# Reading a nanobody interface, one candidate at a time

The starting design is a nanobody that sits against strands and loops of an endonuclease/exonuclease/phosphatase domain-containing protein from Brachypodium distachyon.

Target sequence: MSTPNPRILVWNARGLNSRAKRCVVYQVVVAANACIVCVQESKLQVVTPDIVRQCFGSEYNDFFYLPSQGTRGGIILAWKSEAVSLSHPHLSEHTLTARVNLQDRCWWLTGVYGPHRVADKPAFLQKIRDVRDLHAGPWAIMGDFNLIVNPEDKSNCRIHRGLMGRY

Starting binder: EVQLQASGGGLVQPGGSLRLSCAASGIIPRIYLMSWYRQAPGKQREVVATIFTSGSTRYQDSVEGRFTISRDMAKNTVYLQMNSLKPEDTAVYFCNAHWYTGNPAEYWGQGTQVTVSS

Co-folded model of the target and the binder:
Amino acid sequence: MSTPNPRILVWNARGLNSRAKRCVVYQVVVAANACIVCVQESKLQVVTPDIVRQCFGSEYNDFFYLPSQGTRGGIILAWKSEAVSLSHPHLSEHTLTARVNLQDRCWWLTGVYGPHRVADKPAFLQKIRDVRDLHAGPWAIMGDFNLIVNPEDKSNCRIHRGLMGRY
Amino acid sequence: EVQLQASGGGLVQPGGSLRLSCAASGIIPRIYLMSWYRQAPGKQREVVATIFTSGSTRYQDSVEGRFTISRDMAKNTVYLQMNSLKPEDTAVYFCNAHWYTGNPAEYWGQGTQVTVSS
């Protein structure tokens, strides 16, 4: 019997500072039943175990995060440690990368929250290439790239905003 | 015990340069998010520059092109090179180390005064 593909929830939460938003996020996470959750736009400078428990539930007992910069950005990468192990975190301004160990499979996972300013987007794309070059082997990248700035851009590119079972 | 010792402030004329140093003990700066903040009188503390674990950097718009954050792993020290200083750069400067896992922590250095005046 082949090993089932892992479930990864990728979601732009648009802030986690209010109790109401944390409740909505919790309901989404429970319904997804994913082993890894990657939330963008947390708007949290510091992510505590209490916040992760409120937002994702007690089964998500380990996490890494990229702090927000003021009121902008932030990424939380949380997982069920009974199901999967993440290690070797690597942070840049717009990315959070970790090594995923799932049974006998190892791969790199990068969560992104791209820049809103058009002027910053070319440098961001180069930074994504740099991340790929530093992480040999299977690699998955997911999140909110913020690359679509007009209808022409949207029509010319496929944006992966979430991946299930990919690696 | 984590300690961040900031130094290098002083009085300088507009257009001048200073280099701030943040000597770290009890942490390894390469695996923390290291930042410089500043606080001018009557204003909120604001981030000036950050160096991420990847080595990539981010700057406040008002200092980009003039300030450079860097780290020297042999000396366990983070630097802020400040060039083309302006009177509006006058502030107390603080270094910060931020740990980003399931047991998050922030550590702050003592401030060092930078005064830019003719």

Numbering runs sequentially along each chain, without an antibody scheme. The binder's CDR2 loop lies along target His90 to Glu93, CDR1 reaches target Pro67 and Leu91, and CDR3 meets target Tyr65 and Pro89. All structures and binding effects here are computed, and only experiments could confirm them.

Each candidate is made from, and compared with, the baseline: the best design so far.

## Around target Leu91

Binder Leu33 rests against target Pro67 and Leu91. If we make L33I, do we lose predicted affinity?

Prediction: Yes, affinity falls sharply. No reliable bound arrangement emerges, so contacts cannot explain why. Isoleucine branches closer to the backbone and may fit poorly.

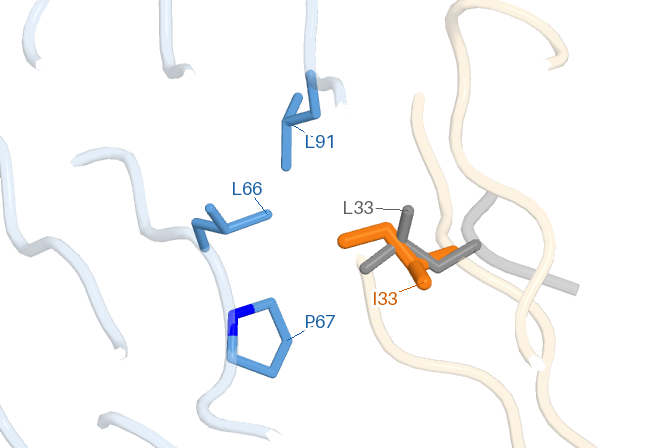
L33I is shown with the old side chain gray, the new one orange, and target Leu66, Pro67 and Leu91 blue. The close-ups each come from a single predicted structure, whose polar contacts are dashed; a bond that most other predictions lack is treated as absent in the text.

Binder Phe52 lies against target Leu66, Leu91, Ser92 and Glu93. What's the verdict on F52R?

Prediction: Unfavourable, with much weaker binding. The binder's placement becomes uncertain. A charged side chain probably suits the two leucines poorly.

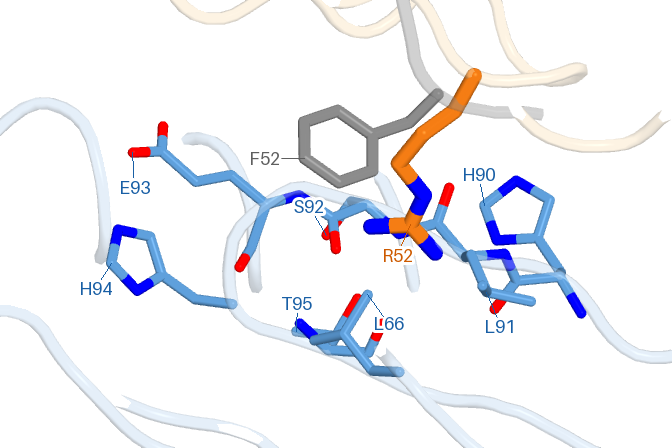
F52R is overlaid on the baseline pose, near target Leu66, Leu91 and Glu93.

## Facing target Tyr65

Binder His98 touches and hydrogen-bonds to target Tyr65. Would H98L be a gain or a loss for predicted binding?

Prediction: A gain, and H98L enters the baseline. Leu98 keeps the contact without the hydrogen bond. Binder Tyr32 now meets Tyr65 too, and binder Tyr37 bonds to target Gln45. Removing the rigid ring may let these neighbours settle.

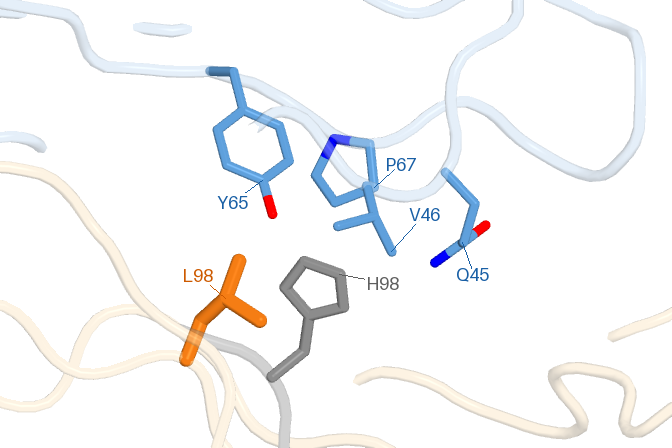
H98L appears beside target Gln45, Tyr65 and Pro67.

Binder Leu98 now leans on target Tyr65. If we make L98S, do we lose predicted affinity?

Prediction: Yes, a great deal. Ser98 only grazes Tyr65, and binder Tyr37 and Asn103 lose hydrogen bonds to the target. Serine is probably too short.

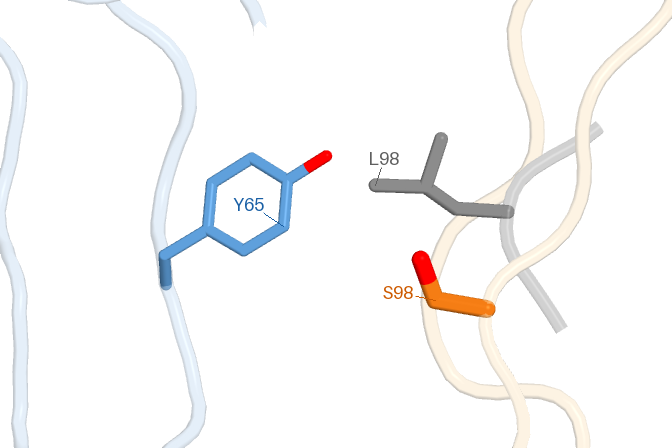
L98S faces target Tyr65.

## CDR2 and the neighbouring loops

Binder Phe52 covers the target's Leu66–Leu91 patch, and binder Gly102 brushes target Phe64. Binder Arg58 bonds to the backbone of target Pro67, Ser68 and Glu93 and touches Gln69 and Glu93. What's the verdict on F52Y, R58L and G102Y together?

Prediction: Strongly unfavourable. No dependable complex results. Leucine cannot make arginine's side-chain hydrogen bonds, but any of these substitutions could be responsible.

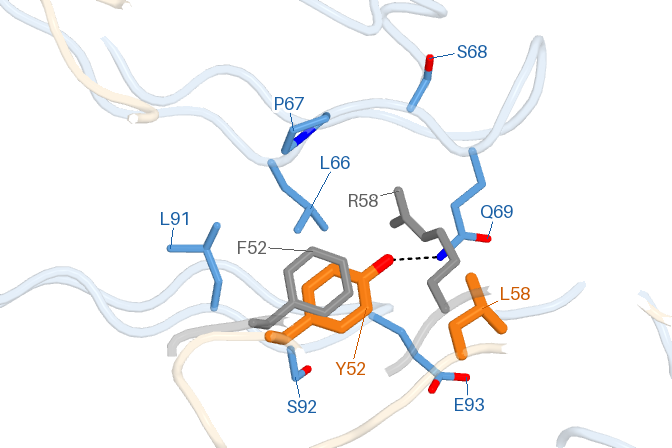
F52Y and R58L are drawn with target Leu66, Gln69, Leu91 and Glu93.

Binder Thr53 hydrogen-bonds to the backbone of target Leu91. Would T53K be a gain or a loss for modelled binding?

Prediction: Neither one, so the baseline keeps threonine. Lys53 finds no lasting contact and binder Ser54 loses its bonds to Leu91, while binder Val47 gains backbone bonds to target Gln45 and Gln69. These changes may roughly cancel.

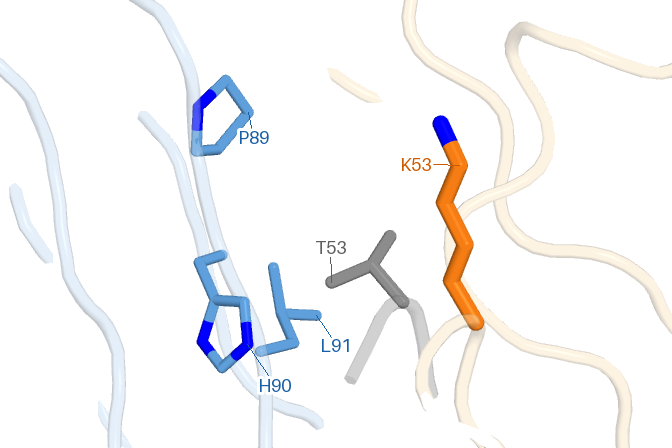
T53K is shown near target Pro89, His90 and Leu91.

Binder Phe52 and Thr53 both meet target Leu91, and binder Leu98 meets target Tyr65. If we make F52R, T53D and L98P, do we lose predicted affinity?

Prediction: Yes, it falls steeply. The binder has no clear placement. F52R is already damaging alone, so the effects of the other two remain unknown.

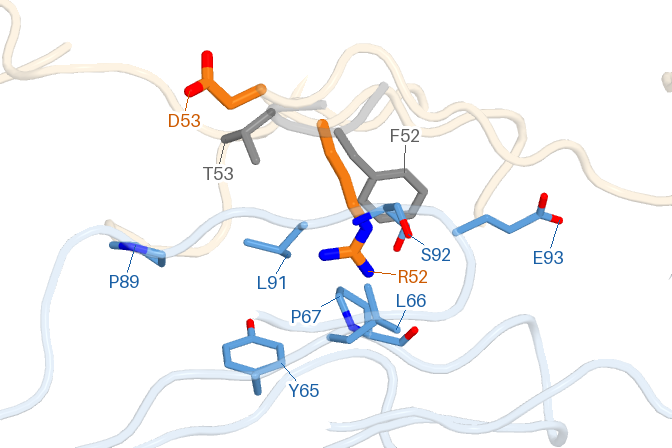
F52R and T53D are overlaid on the baseline pose, near target Leu66, Pro89 and Leu91.

The ring of binder Phe52 spans target Leu66 and Leu91 through Glu93. What's the verdict on F52A?

Prediction: Unfavourable, with far weaker binding. No trustworthy arrangement appears. Alanine presumably leaves the hydrophobic patch uncovered.

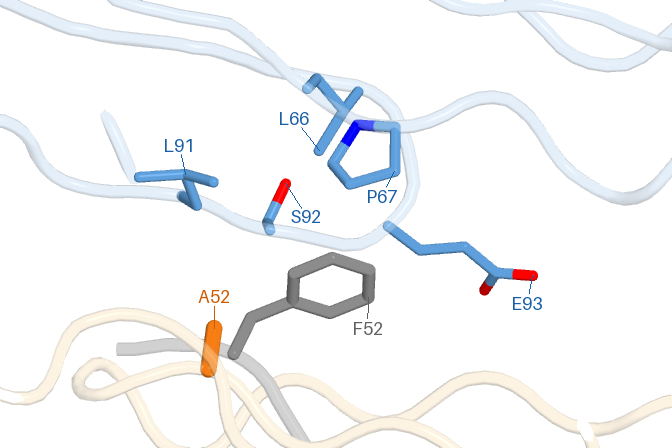
F52A is overlaid on the baseline pose, beside target Leu66, Leu91, Ser92 and Glu93.

Binder Ser54 touches target His90 and Ser92 and bonds to the Leu91 backbone. Would S54N be a gain or a loss for predicted binding?

Prediction: A large loss. The complex is too uncertain to supply contacts, though asparagine may be too bulky so near the target strand.

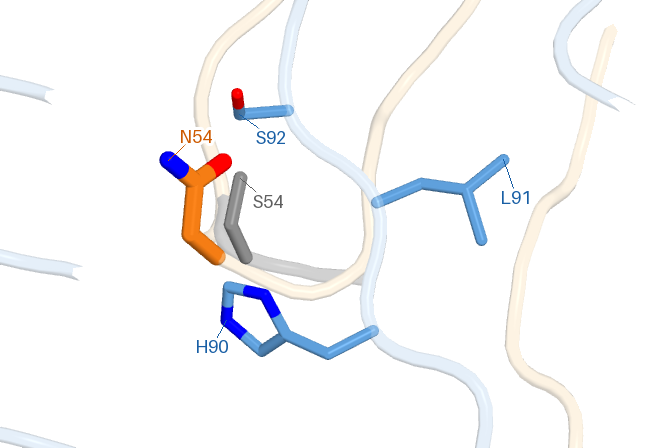
S54N appears with target His90, Leu91 and Ser92.

If we instead make S54A, against that same stretch of target, do we lose predicted affinity?

Prediction: Yes, affinity falls. Ala54 only skims target His90 and Leu134, and binder Tyr32 loses target Phe64 and Tyr65. The Leu91 bonds also vanish, but T53K sheds those harmlessly, so serine's close fit may matter more.

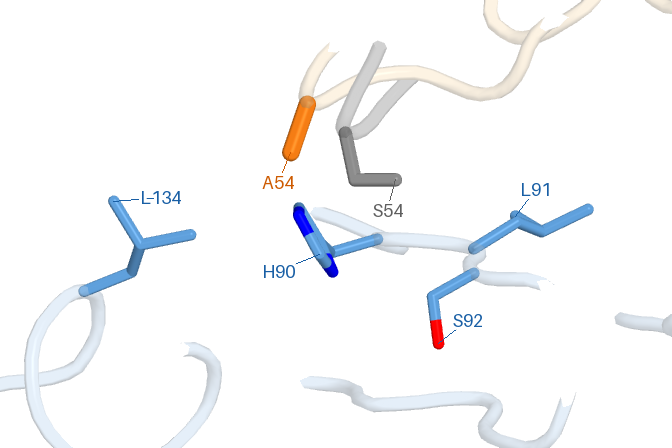
S54A appears with target His90, Leu91, Ser92 and Leu134.

Binder Tyr32 touches target Phe64, Tyr65, Pro89 and Leu91. Binder Arg58 bonds to the target backbone, and the backbone of binder Tyr59 bonds to target Gln69. What's the verdict on Y32R, R58K and Y59V?

Prediction: Unfavourable, and by a wide margin. Arg32 keeps only Pro89, and Val59 has no stable contact. Lys58 forms a salt bridge with target Glu93 but lacks the backbone bonds. The bridge apparently cannot offset the combined losses.

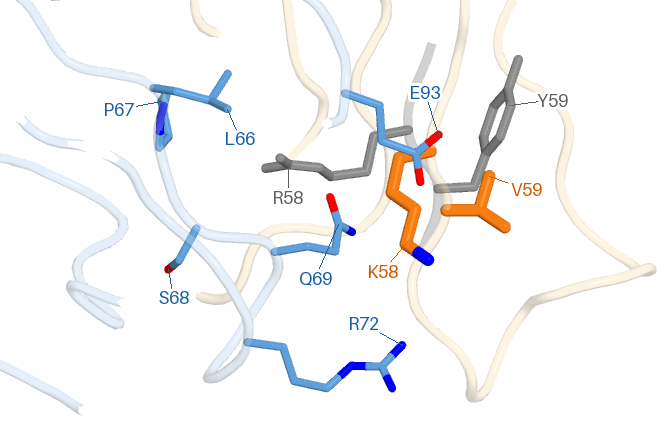
R58K and Y59V are drawn with target Pro67, Ser68, Gln69 and Glu93.

## CDR3 along target Phe63 to Tyr65

Binder Pro29 has no regular target contact, Pro104 lies on target Phe63, Phe64 and Tyr65, and Glu106 touches target Val46. Would P29S, P104M and E106Q be a gain or a loss for predicted binding?

Prediction: A gain, and all three join the baseline. The binder shifts, adding framework contacts with target Gln45 while its Tyr32 leaves Phe64 and Tyr65. Met104 meets target Phe64, Tyr65 and Pro89. Gln106 keeps Val46 and bonds to Tyr65 and the Gln45 backbone, while Ser29 stays unengaged. The CDR3 changes plausibly help, but neither is tested alone.

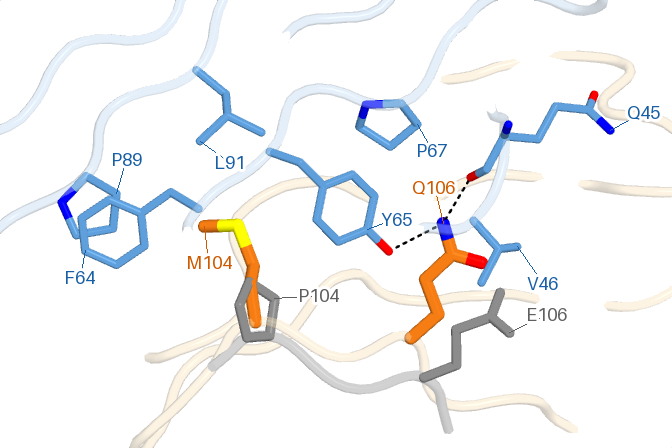
P104M and E106Q are shown with target Gln45, Val46, Phe64, Tyr65 and Pro89.

Binder Leu98 now contacts target Tyr65 and Pro67. If we make L98Q, do we lose predicted affinity?

Prediction: No, we gain it, and L98Q is carried forward. Gln98 rests on Tyr65 and bonds to its backbone, while binder Tyr100 reaches target Ser87 and binder Met104 trades target Pro89 for Phe63. Glutamine seems to combine sufficient reach with a well-placed amide.

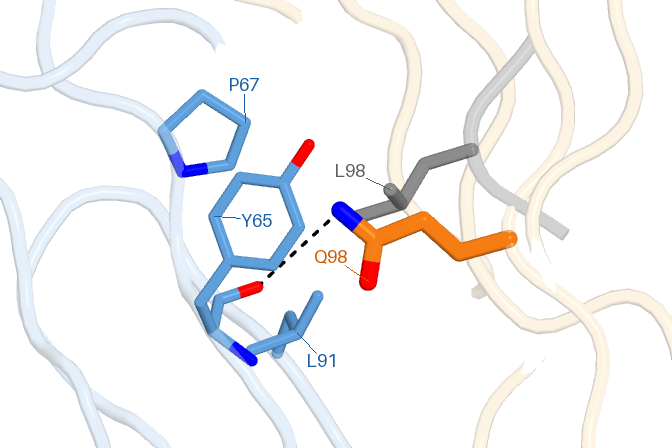
L98Q sits beside target Tyr65, Pro67 and Leu91.

Binder Gln98 bonds to the target Tyr65 backbone, Asn103 grazes target Asp62, and Gln106 bonds to Tyr65 and the target Val47 backbone. What's the verdict on Q98H, N103D and Q106E?

Prediction: Unfavourable, with much weaker binding. His98 bonds to Tyr65 but misses its backbone, Asp103 has no persistent contact, and Glu106 only brushes target Val46 and Tyr65. Lost backbone bonds and added negative charge may both contribute.

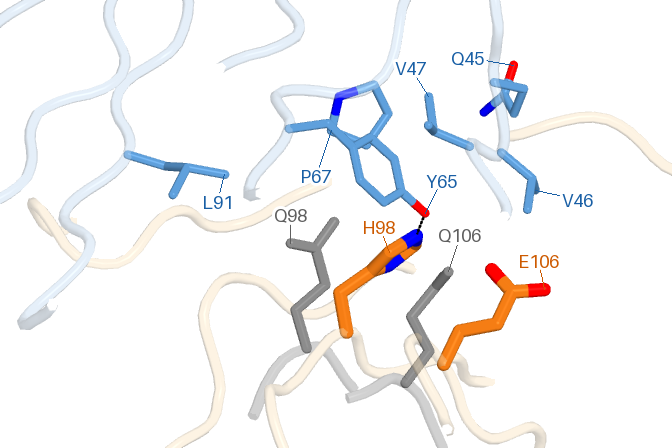
Q98H and Q106E appear with target Val46, Val47 and Tyr65.

With binder Gln98 holding target Tyr65 and its backbone, would Q98F be a gain or a loss for modelled binding?

Prediction: A large loss. Phe98 touches target Tyr65, Pro67 and Leu91 but forfeits the hydrogen bond. Binder Tyr32 loses Leu91, Leu33 loses Pro67, and Arg58 loses its bond to target Ser68, suggesting that the ring crowds its neighbours.

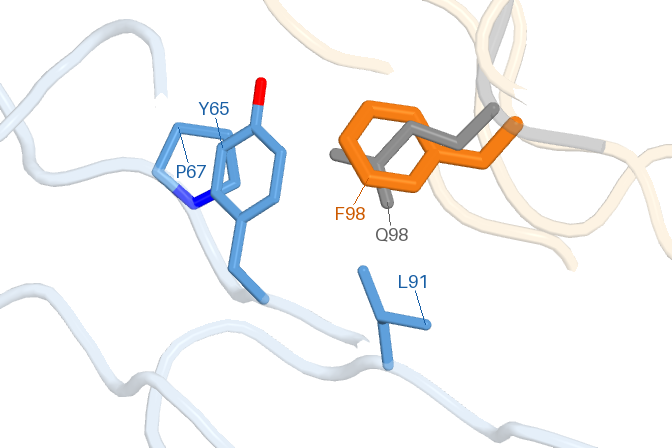
Q98F is drawn against target Tyr65, Pro67 and Leu91.

## The whole interface

The best design carries P29S, H98Q, P104M and E106Q. It is predicted to bind far better than the start, with a confidently modelled interface.

Final binder: EVQLQASGGGLVQPGGSLRLSCAASGIISRIYLMSWYRQAPGKQREVVATIFTSGSTRYQDSVEGRFTISRDMAKNTVYLQMNSLKPEDTAVYFCNAQWYTGNMAQYWGQGTQVTVSS

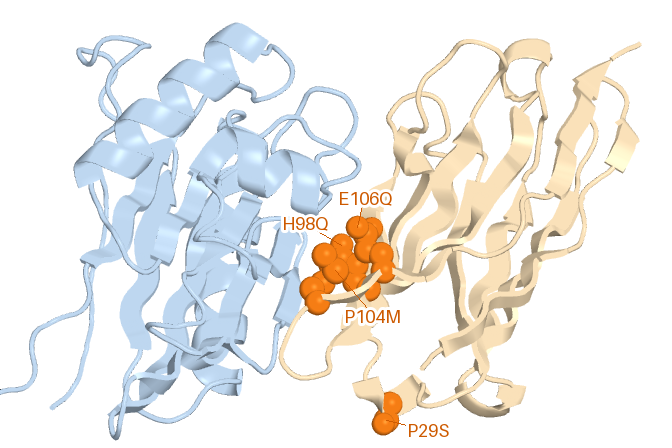
The final complex shows the target in pale blue, the binder in pale orange, and the substituted side chains as orange spheres.

The predictions favour a hydrophobic centre, with binder Leu33 and Phe52 covering target Leu66, Pro67 and Leu91. Nearby, they prefer a small serine at 54 and retain Arg58 for its bonds to the target backbone, although that position is never changed alone. Position 53 tolerates lysine.

Around target Tyr65, they favour a medium-length amide at binder position 98, supported by nonpolar Met104 and neutral Gln106. Framework Tyr37, Val47 and Trp108 extend the interface to target Gln45 and Val46, and binder Asp61 pairs with target Arg72.

They argue against isoleucine at 33, arginine or alanine at 52, asparagine or alanine at 54, and either a very short side chain or a bulky ring at 98. Acidic residues at 103 and 106 are also suspect, though only from combined substitutions.